# Nanobody variants against a DUF3297 family protein from Massilia

Target sequence: MNDTTKPTLPDRLSIDPKSPHHVREVFQHDVGIRFNDTDRHDVEEYCISEGWIKVAAGKVLDRKGKPMLIKLKGKVEAFYR

Starting nanobody (the binder, numbered sequentially along its chain): QVQLVESGGGSVQAGGSLRLSCAASGSTFDKLIVGWFRQAPGKEREGVAALFPAIDIPYYADSVKGRFTVSLDNAKNTVYLQMNSLKPEDTALYYCAANRASISSPPFSEFTGYWGQGTQVTVSA

Modelled complex:
Amino acid sequence: MNDTTKPTLPDRLSIDPKSPHHVREVFQHDVGIRFNDTDRHDVEEYCISEGWIKVAAGKVLDRKGKPMLIKLKGKVEAFYR
Amino acid sequence: QVQLVESGGGSVQAGGSLRLSCAASGSTFDKLIVGWFRQAPGKEREGVAALFPAIDIPYYADSVKGRFTVSLDNAKNTVYLQMNSLKPEDTALYYCAANRASISSPPFSEFTGYWGQGTQVTVSA
């Protein structure tokens, strides 16, 4: 029987399944992100050791389905809820 | 751009089932979360269920857990809402919407996207 124990959250994580930093097992759990001590729900990639998150430049999808991602530097915390 | 079309609404008696469809055209689902919302007369629109199709991970409002199931037909770019054990309080106009996927599942209040006309679900006592 597979263990439902939460894997250790990686130092760098991406929601994009095509990214080398995508870890599918993590997304079977509810992940929380705080950036500069504020909860965020728009984070598409983070790196804790380098201190950044990547977010979309807007909330509305363009006709290609892709906004520009921007990197914001700051304190990153990741946790399971 | 993504266009979403809802279908599958209708009338059933309490305890019955319906399956709603949300067909997408334009972009693929690979960076989208697709959500189902409903609005009963005189009430605010509320989130019901959502699915991140690229990795097939759903989430649900507490009021529908165990009764509703969201699923994907990736070949048709279609998300389904299977509604079982329907109650009169499930009567509402049901909509689908899309949002960008993120590491944290967004709360339903943060969904943005196109909202169609909706599909009516009516549950008789």
């Amino acid at each position: 029987m597979n263990d439902t124990t939460k894997p250790t959250l990686p130092d760098r994580l991406s929601i994009d399944p095509k990214s080398p930093h995508h870890v599918r097992e993590v997304f079977q759990h509810d992940v929380g992100i705080r950036f500069n001590d504020t909860d965020r729900h728009d984070v598409e990639e983070y790196c804790i050791s380098e201190g950044w998150i990547k977010v979309a430049a807007g909330k509305v999808l363009d006709r290609k389905g892709k906004p520009m991602l921007i990197k914001l530097k700051g304190k990153v915390e990741a946790f399971y809820r | 751009q993504v266009q979403l079309v809802e279908s599958g609404g209708g009338s059933v008696q309490a305890g019955g089932s319906l399956r709603l469809s949300c067909a997408a055209s334009g972009s693929t689902f690979d960076k989208l979360i697709v959500g189902w919302f409903r609005q009963a007369p005189g009430k605010e629109r509320e989130g019901v269920a959502a699915l991140f199709p690229a990795i097939d991970i759903p989430y649900y409002a507490d009021s529908v857990k165990g009764r509703f199931t969201v699923s994907l037909d990736n070949a048709k770019n279609t998300v389904y809402l299977q509604m079982n054990s329907l109650k009169p309080e499930d009567t509402a106009l049901y909509y689908c919407a899309a949002n960008r996927a993120s590491i944290s599942s967004p709360p339903f209040s943060e969904f943005t996207g196109y909202w169609g006309q909706g599909t009516q679900v009516t549950v008789s006592a």

All structures and binding effects here are predicted by computation, and none has been measured.

## 1. L32M, R100D, S102Y

With L32M in CDR1 and R100D and S102Y in CDR3, the variant scores far below the starting design, which remains the reference. It has no reliable pose. In the reference, binder R100 forms a salt bridge with target E44, binder S102 hydrogen-bonds to the target's H41 backbone, and binder L32 makes no lasting contact. Aspartate could repel E44 and tyrosine could crowd the loop, but the effects cannot be separated.

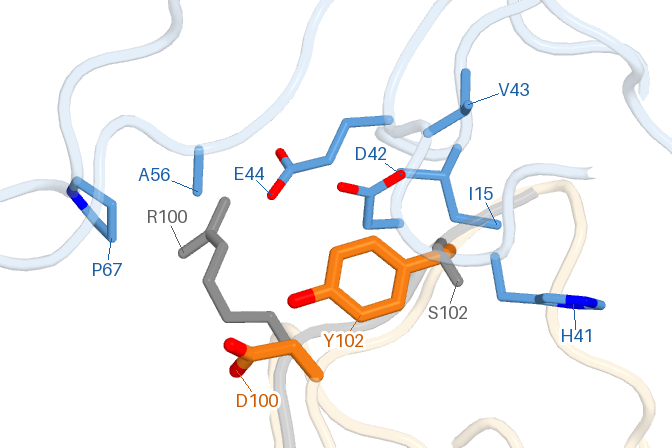
S102Y and R100D near target H41, D42 and E44, with old side chains gray, new ones orange and target residues blue. Dashes in these pictures mark polar contacts in a single prediction; the discussion ignores those that don't recur across predictions.

## 2. S105V, P106N, G113D

The CDR3 mutations S105V, P106N and G113D give higher predicted affinity, and all three carry into the new reference. Binder positions 105 and 106 previously just grazed target H41. Both now brush target D30 and R81, with V105 still near H41, while position 113 stays out of contact.

The clearer gains lie elsewhere: binder I57 meets target R24, binder Y59 hydrogen-bonds to the target's F27 backbone, and binder S102 reaches target V43. Replacing proline may let the loop settle differently, though no single mutation can be credited.

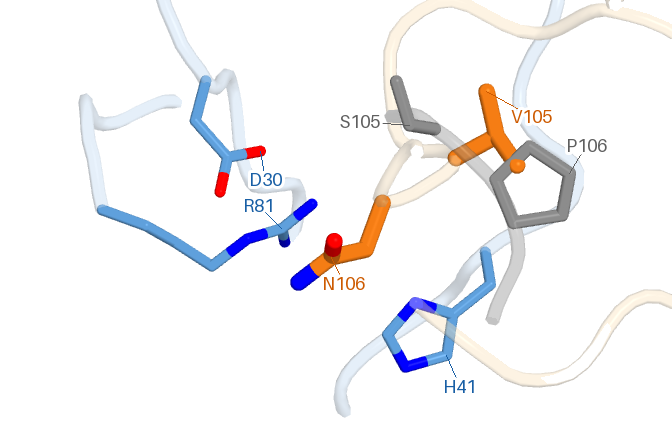
S105V and P106N with target D30, H41 and R81.

## 3. S104K

Predicted binding is weaker with S104K in CDR3, and the reference stands. Binder S104 lies against target I33 and H41, hydrogen-bonds to the backbone of R40, D42 and V43, and uses its own backbone to bond with H41 and R81. Lysine keeps only a contact with H41, and neighboring binder I103 loses target S14 and I15. A long, charged side chain probably cannot fit where the small hydroxyl does.

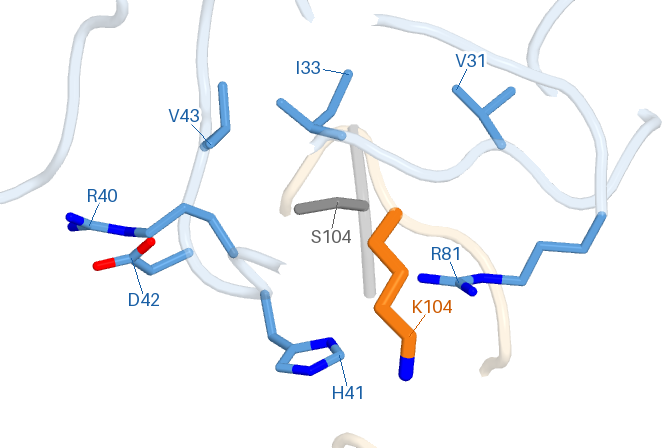
S104K with target I33, R40, H41, D42, V43 and R81.

## 4. I57Q, Y59V, S104E

Combining I57Q and Y59V in CDR2 with S104E in CDR3 makes predicted affinity far lower. No pose is trustworthy, so explanations rest on the reference. Glutamine puts a polar group where binder I57 meets target R24, F27 and Q28, and valine lacks the hydroxyl of binder Y59. Glutamate brings bulk and charge beside the target backbone that binder S104 bonds to. Any of these could contribute.

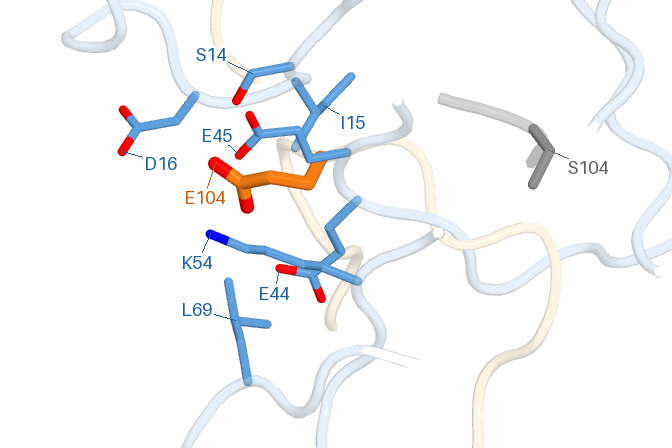
S104E, with the variant laid onto the reference pose and target S14, I15, D16, E44 and E45 among the residues drawn.

## 5. I57F

On its own, I57F in CDR2 scores below the reference. Of the target residues that isoleucine touches, phenylalanine keeps Q28 and gives up R24 and F27. Binder I55 also loses target H22, and a new hydrogen bond from binder N106 to target D30 does not make up the difference. The rigid ring seems to fit this helical surface less well than a branched chain.

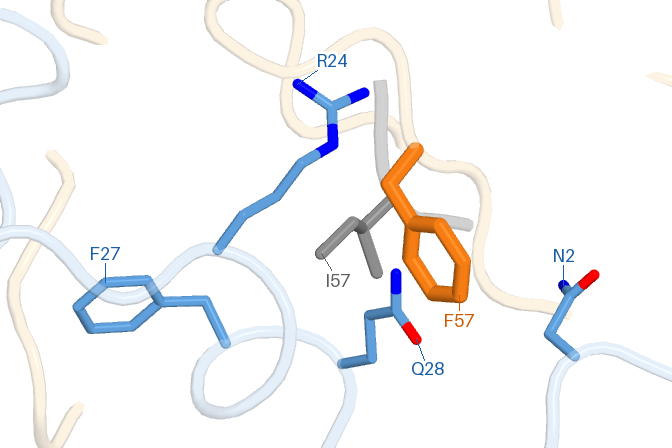
I57F with target R24, F27 and Q28.

## 6. I57V

Shortening the same side chain with I57V also lowers predicted affinity. Valine only skims target F27 and Q28 and misses R24, and binder I55 again loses target H22. Since both a larger and a smaller hydrophobic residue fall short, position 57 appears to depend on isoleucine's particular reach and shape.

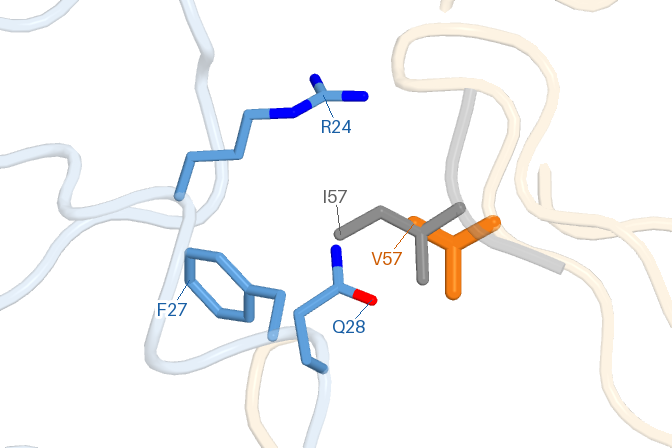
I57V with target R24, F27 and Q28.

## 7. Y59W, I103R, S104V

Y59W in CDR2, together with I103R and S104V in CDR3, gives much weaker predicted binding and no dependable pose. In the reference, binder I103 sits in a largely hydrophobic pocket that includes target L13, I15, F27, V31, I33, V43 and Y46. Burying arginine there would probably be costly. The other mutations remove the hydroxyls of binder Y59 and S104, so the cause may be shared.

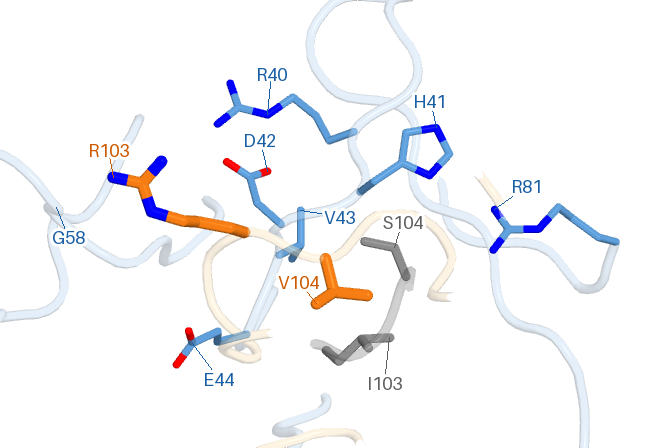
I103R and S104V, with the variant laid onto the reference pose, near target R40, H41, D42, V43 and E44.

## 8. S102V

The CDR3 variant S102V scores below the reference. Valine still touches target D42 but loses serine's contact with V43 and its hydrogen bond to the H41 backbone. Binder S104 also loses its hold on target H41 and its bond to D42. The hydroxyl at 102 therefore seems to help position its neighbor, which a nonpolar branch cannot do.

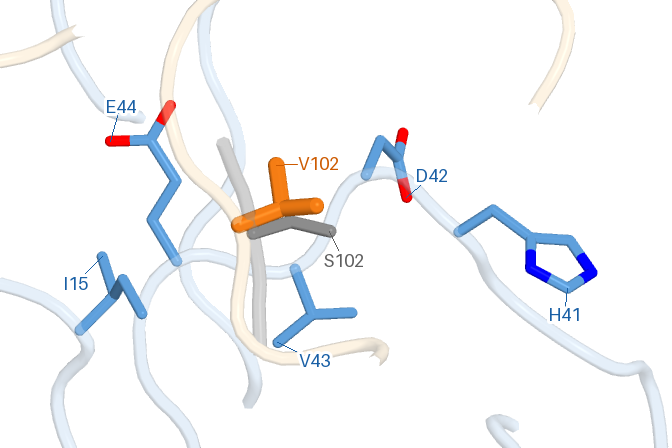
S102V with target H41, D42, V43 and E44.

## 9. S104G

Removing the side chain with S104G lowers predicted affinity. Glycine retains a backbone hydrogen bond to target H41, but the bonds to R40, D42, V43 and R81 disappear, as does the contact with I33. Being small is apparently not enough: serine's hydroxyl seems to matter, and glycine may also loosen the loop.

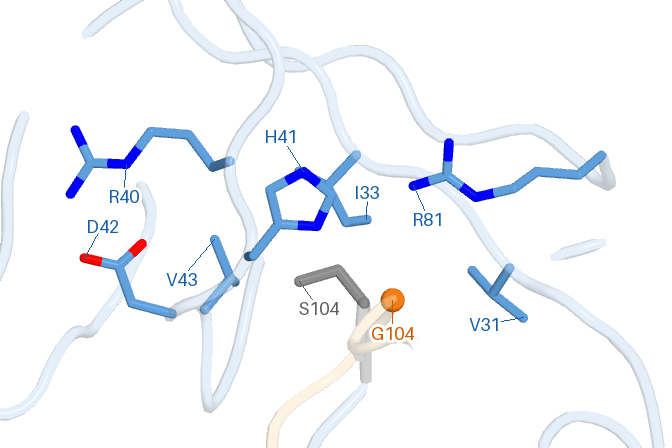
S104G with target I33, R40, H41, D42, V43 and R81.

## 10. F52I, S102R, I103T

Predicted binding is far weaker with F52I in CDR2 plus S102R and I103T in CDR3, and the complex cannot be placed with confidence. The variant removes the binder ring that rests against target I15 and swaps the hydrogen-bonding serine at 102 for a long cation. It also offers the hydrophobic pocket a smaller, more polar residue at 103. Each is a plausible cost.

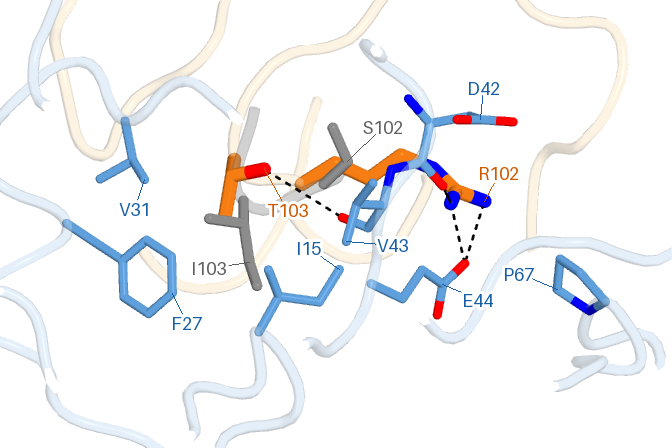
I103T and S102R with target I15, F27, V31, D42, V43 and E44.

## 11. A54M, I57F, I103S

A variant carrying A54M and I57F in CDR2 and I103S in CDR3 scores far below the reference, without a credible pose. Binder A54 only grazes target P17 in the reference, so methionine's effect is hard to judge. I57F is already unfavorable alone, and serine at 103 would probably leave much of the target's pocket empty.

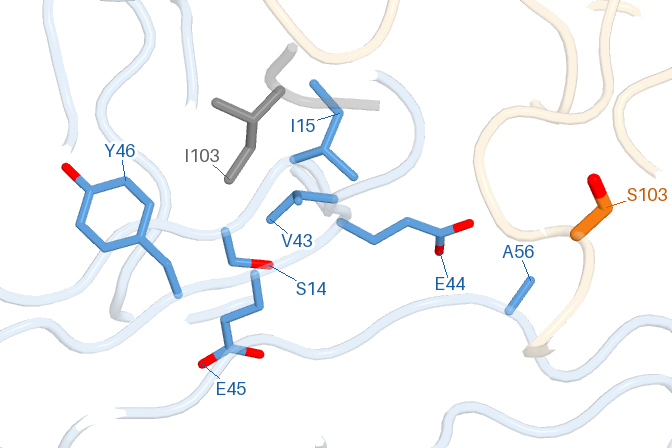
I103S, with the variant laid onto the reference pose, near target I15, V43, E44, E45 and Y46.

## 12. F52M, A54T, Y59W

The CDR2 mutations F52M, A54T and Y59W give lower predicted affinity. Binder M52 keeps the contact with target I15, and T54 brushes target P17 as alanine did. Tryptophan at 59, however, only skims target F27 and loses the hydrogen bond to its backbone. That bond is the most visible explanation, although Y59W is not isolated here.

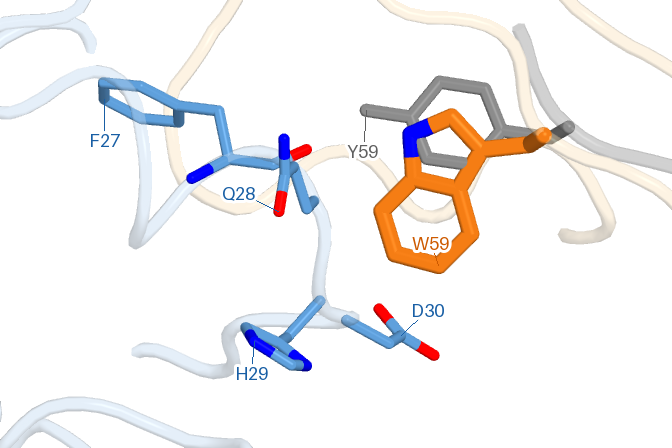
Y59W with target F27, Q28, H29 and D30.

## 13. I55V, R100K, I103N

With I55V in CDR2 and R100K and I103N in CDR3, predicted binding is much weaker and the pose is unresolved. Valine shortens the binder side chain that meets target P17, H22 and F27, while lysine preserves the charge that pairs with target E44. The least conservative change, and so the likeliest suspect, is a polar amide at 103, where the pocket is mostly hydrophobic.

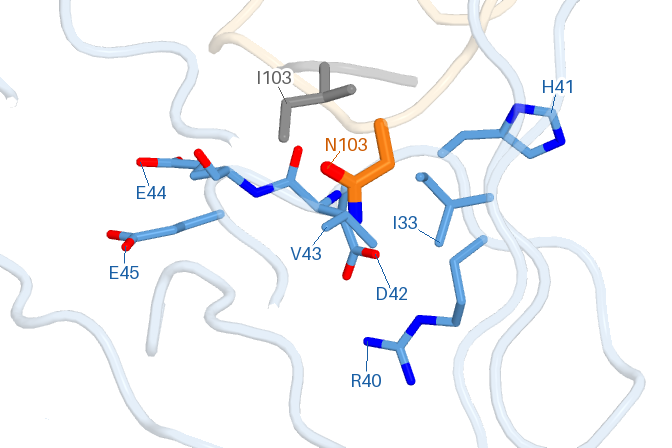
I103N, with the variant laid onto the reference pose, near target I33, H41, V43 and E44.

## 14. S102N, S104D, N106L

S102N, S104D and N106L, all in CDR3, score far below the reference and yield no convincing pose. Binder N106 has only marginal contact with target D30 and R81, so the serines are more likely to matter. Asparagine and aspartate can form hydrogen bonds, but their larger groups may not match the target backbone, and aspartate could be repelled by its carbonyl oxygens.

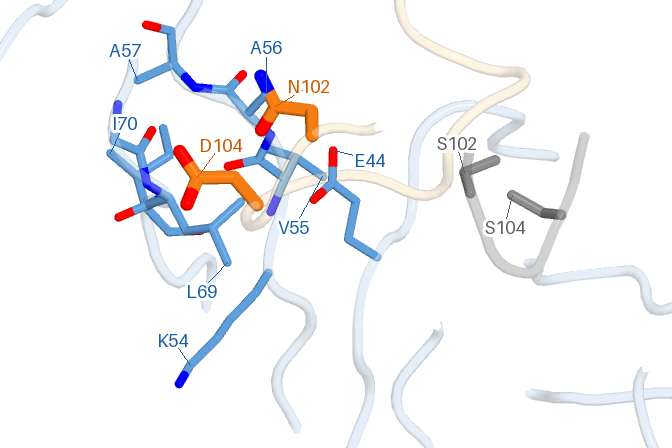
S104D and S102N, with the variant laid onto the reference pose, near target E44, K54, A56 and L69.

## 15. F52R, I55F, P107G

Predicted affinity is lower for F52R and I55F in CDR2 combined with P107G in CDR3. Binder R52 makes only glancing contact with target I15 and F27. Binder F55 keeps target F27 but loses P17, H22 and the backbone bond to R24, and G107 loses proline's faint contact with target D30. Binder N106 gains target H41, but I57 loses target R24 and Y59 loses its hydrogen bond. CDR2 seems to be seated less well as a whole.

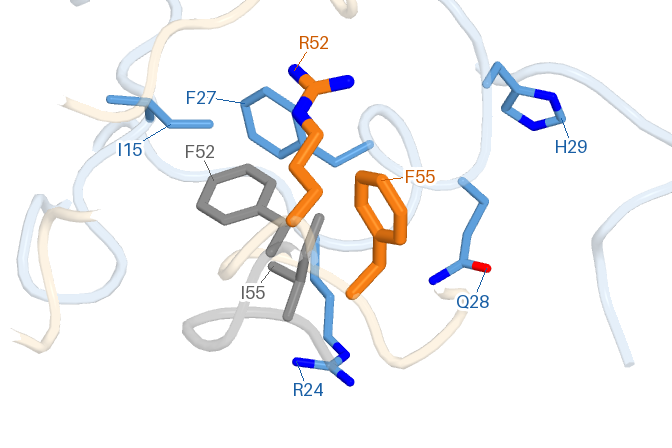
I55F and F52R, with the old binder laid onto the new pose, near target I15, R24 and F27.

## 16. I55F

I55F alone makes predicted binding stronger and joins the reference. Phenylalanine keeps isoleucine's contacts with target P17, H22 and F27 and the backbone hydrogen bond to R24, and it adds I15. The broader ring probably covers more of this nonpolar patch, outweighing the lost contact between binder S102 and target V43. The decline in variant 15 thus points to F52R, P107G or their interplay with F55.

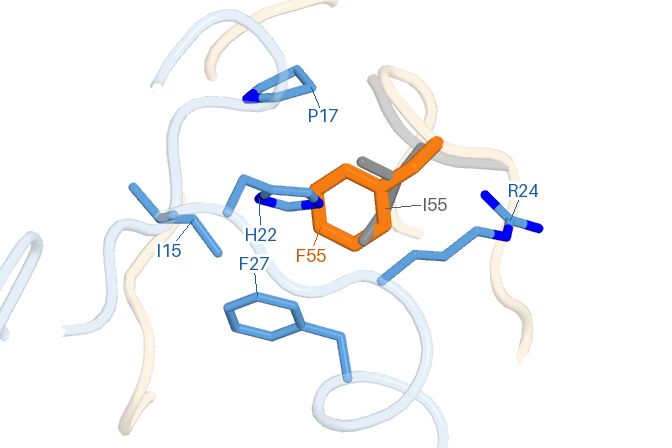
I55F with target I15, P17, H22, R24 and F27.

## 17. T28S

T28S in CDR1 leaves predicted affinity about the same and is not kept. Neither residue makes lasting contact with the target. Binder P107 gains a contact with target D30, with no clear benefit.

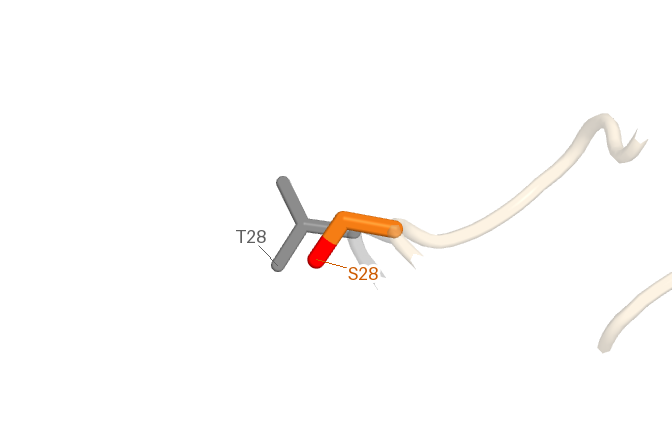
T28S, with no target residue close enough to be drawn.

## Final design and what the target favors

Variant 16 is the best overall, carrying I55F, S105V, P106N and G113D. Its predicted affinity is far higher than the starting design's, and its modelled interface is moderately confident.

Final sequence: QVQLVESGGGSVQAGGSLRLSCAASGSTFDKLIVGWFRQAPGKEREGVAALFPAFDIPYYADSVKGRFTVSLDNAKNTVYLQMNSLKPEDTALYYCAANRASISVNPFSEFTDYWGQGTQVTVSA

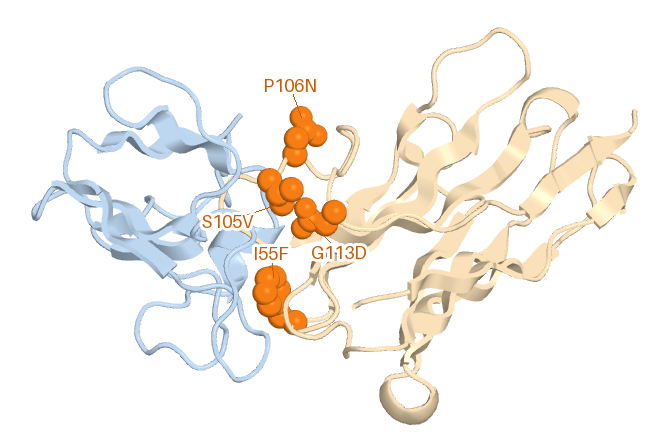
The final complex, with the target pale blue, the binder pale orange and side chains that differ from the start as orange spheres.

In CDR3, the predictions favor hydrophobic I103 in the target pocket around L13, I15, F27 and V43, with its backbone bonded to V43. Flanking it, binder S102 and S104 supply small hydroxyls to the target backbone from R40 to V43. Binder R100 pairs with target E44, and binder V105 makes a backbone bond to target R81. Positions 100 and 103 change only alongside other mutations, so their requirements are inferred mainly from contacts.

In CDR2, the predictions favor a ring at 55 over target I15, P17, H22 and F27, and isoleucine at 57 against target R24, F27 and Q28. Less directly, they support a hydrophobic residue at 52 on target I15 and tyrosine at 59 bonding to the target's F27 backbone.

They argue against polar or charged residues at binder position 103, replacing serine at 102 or 104, resizing I57 and, more tentatively, reversing the charge at 100.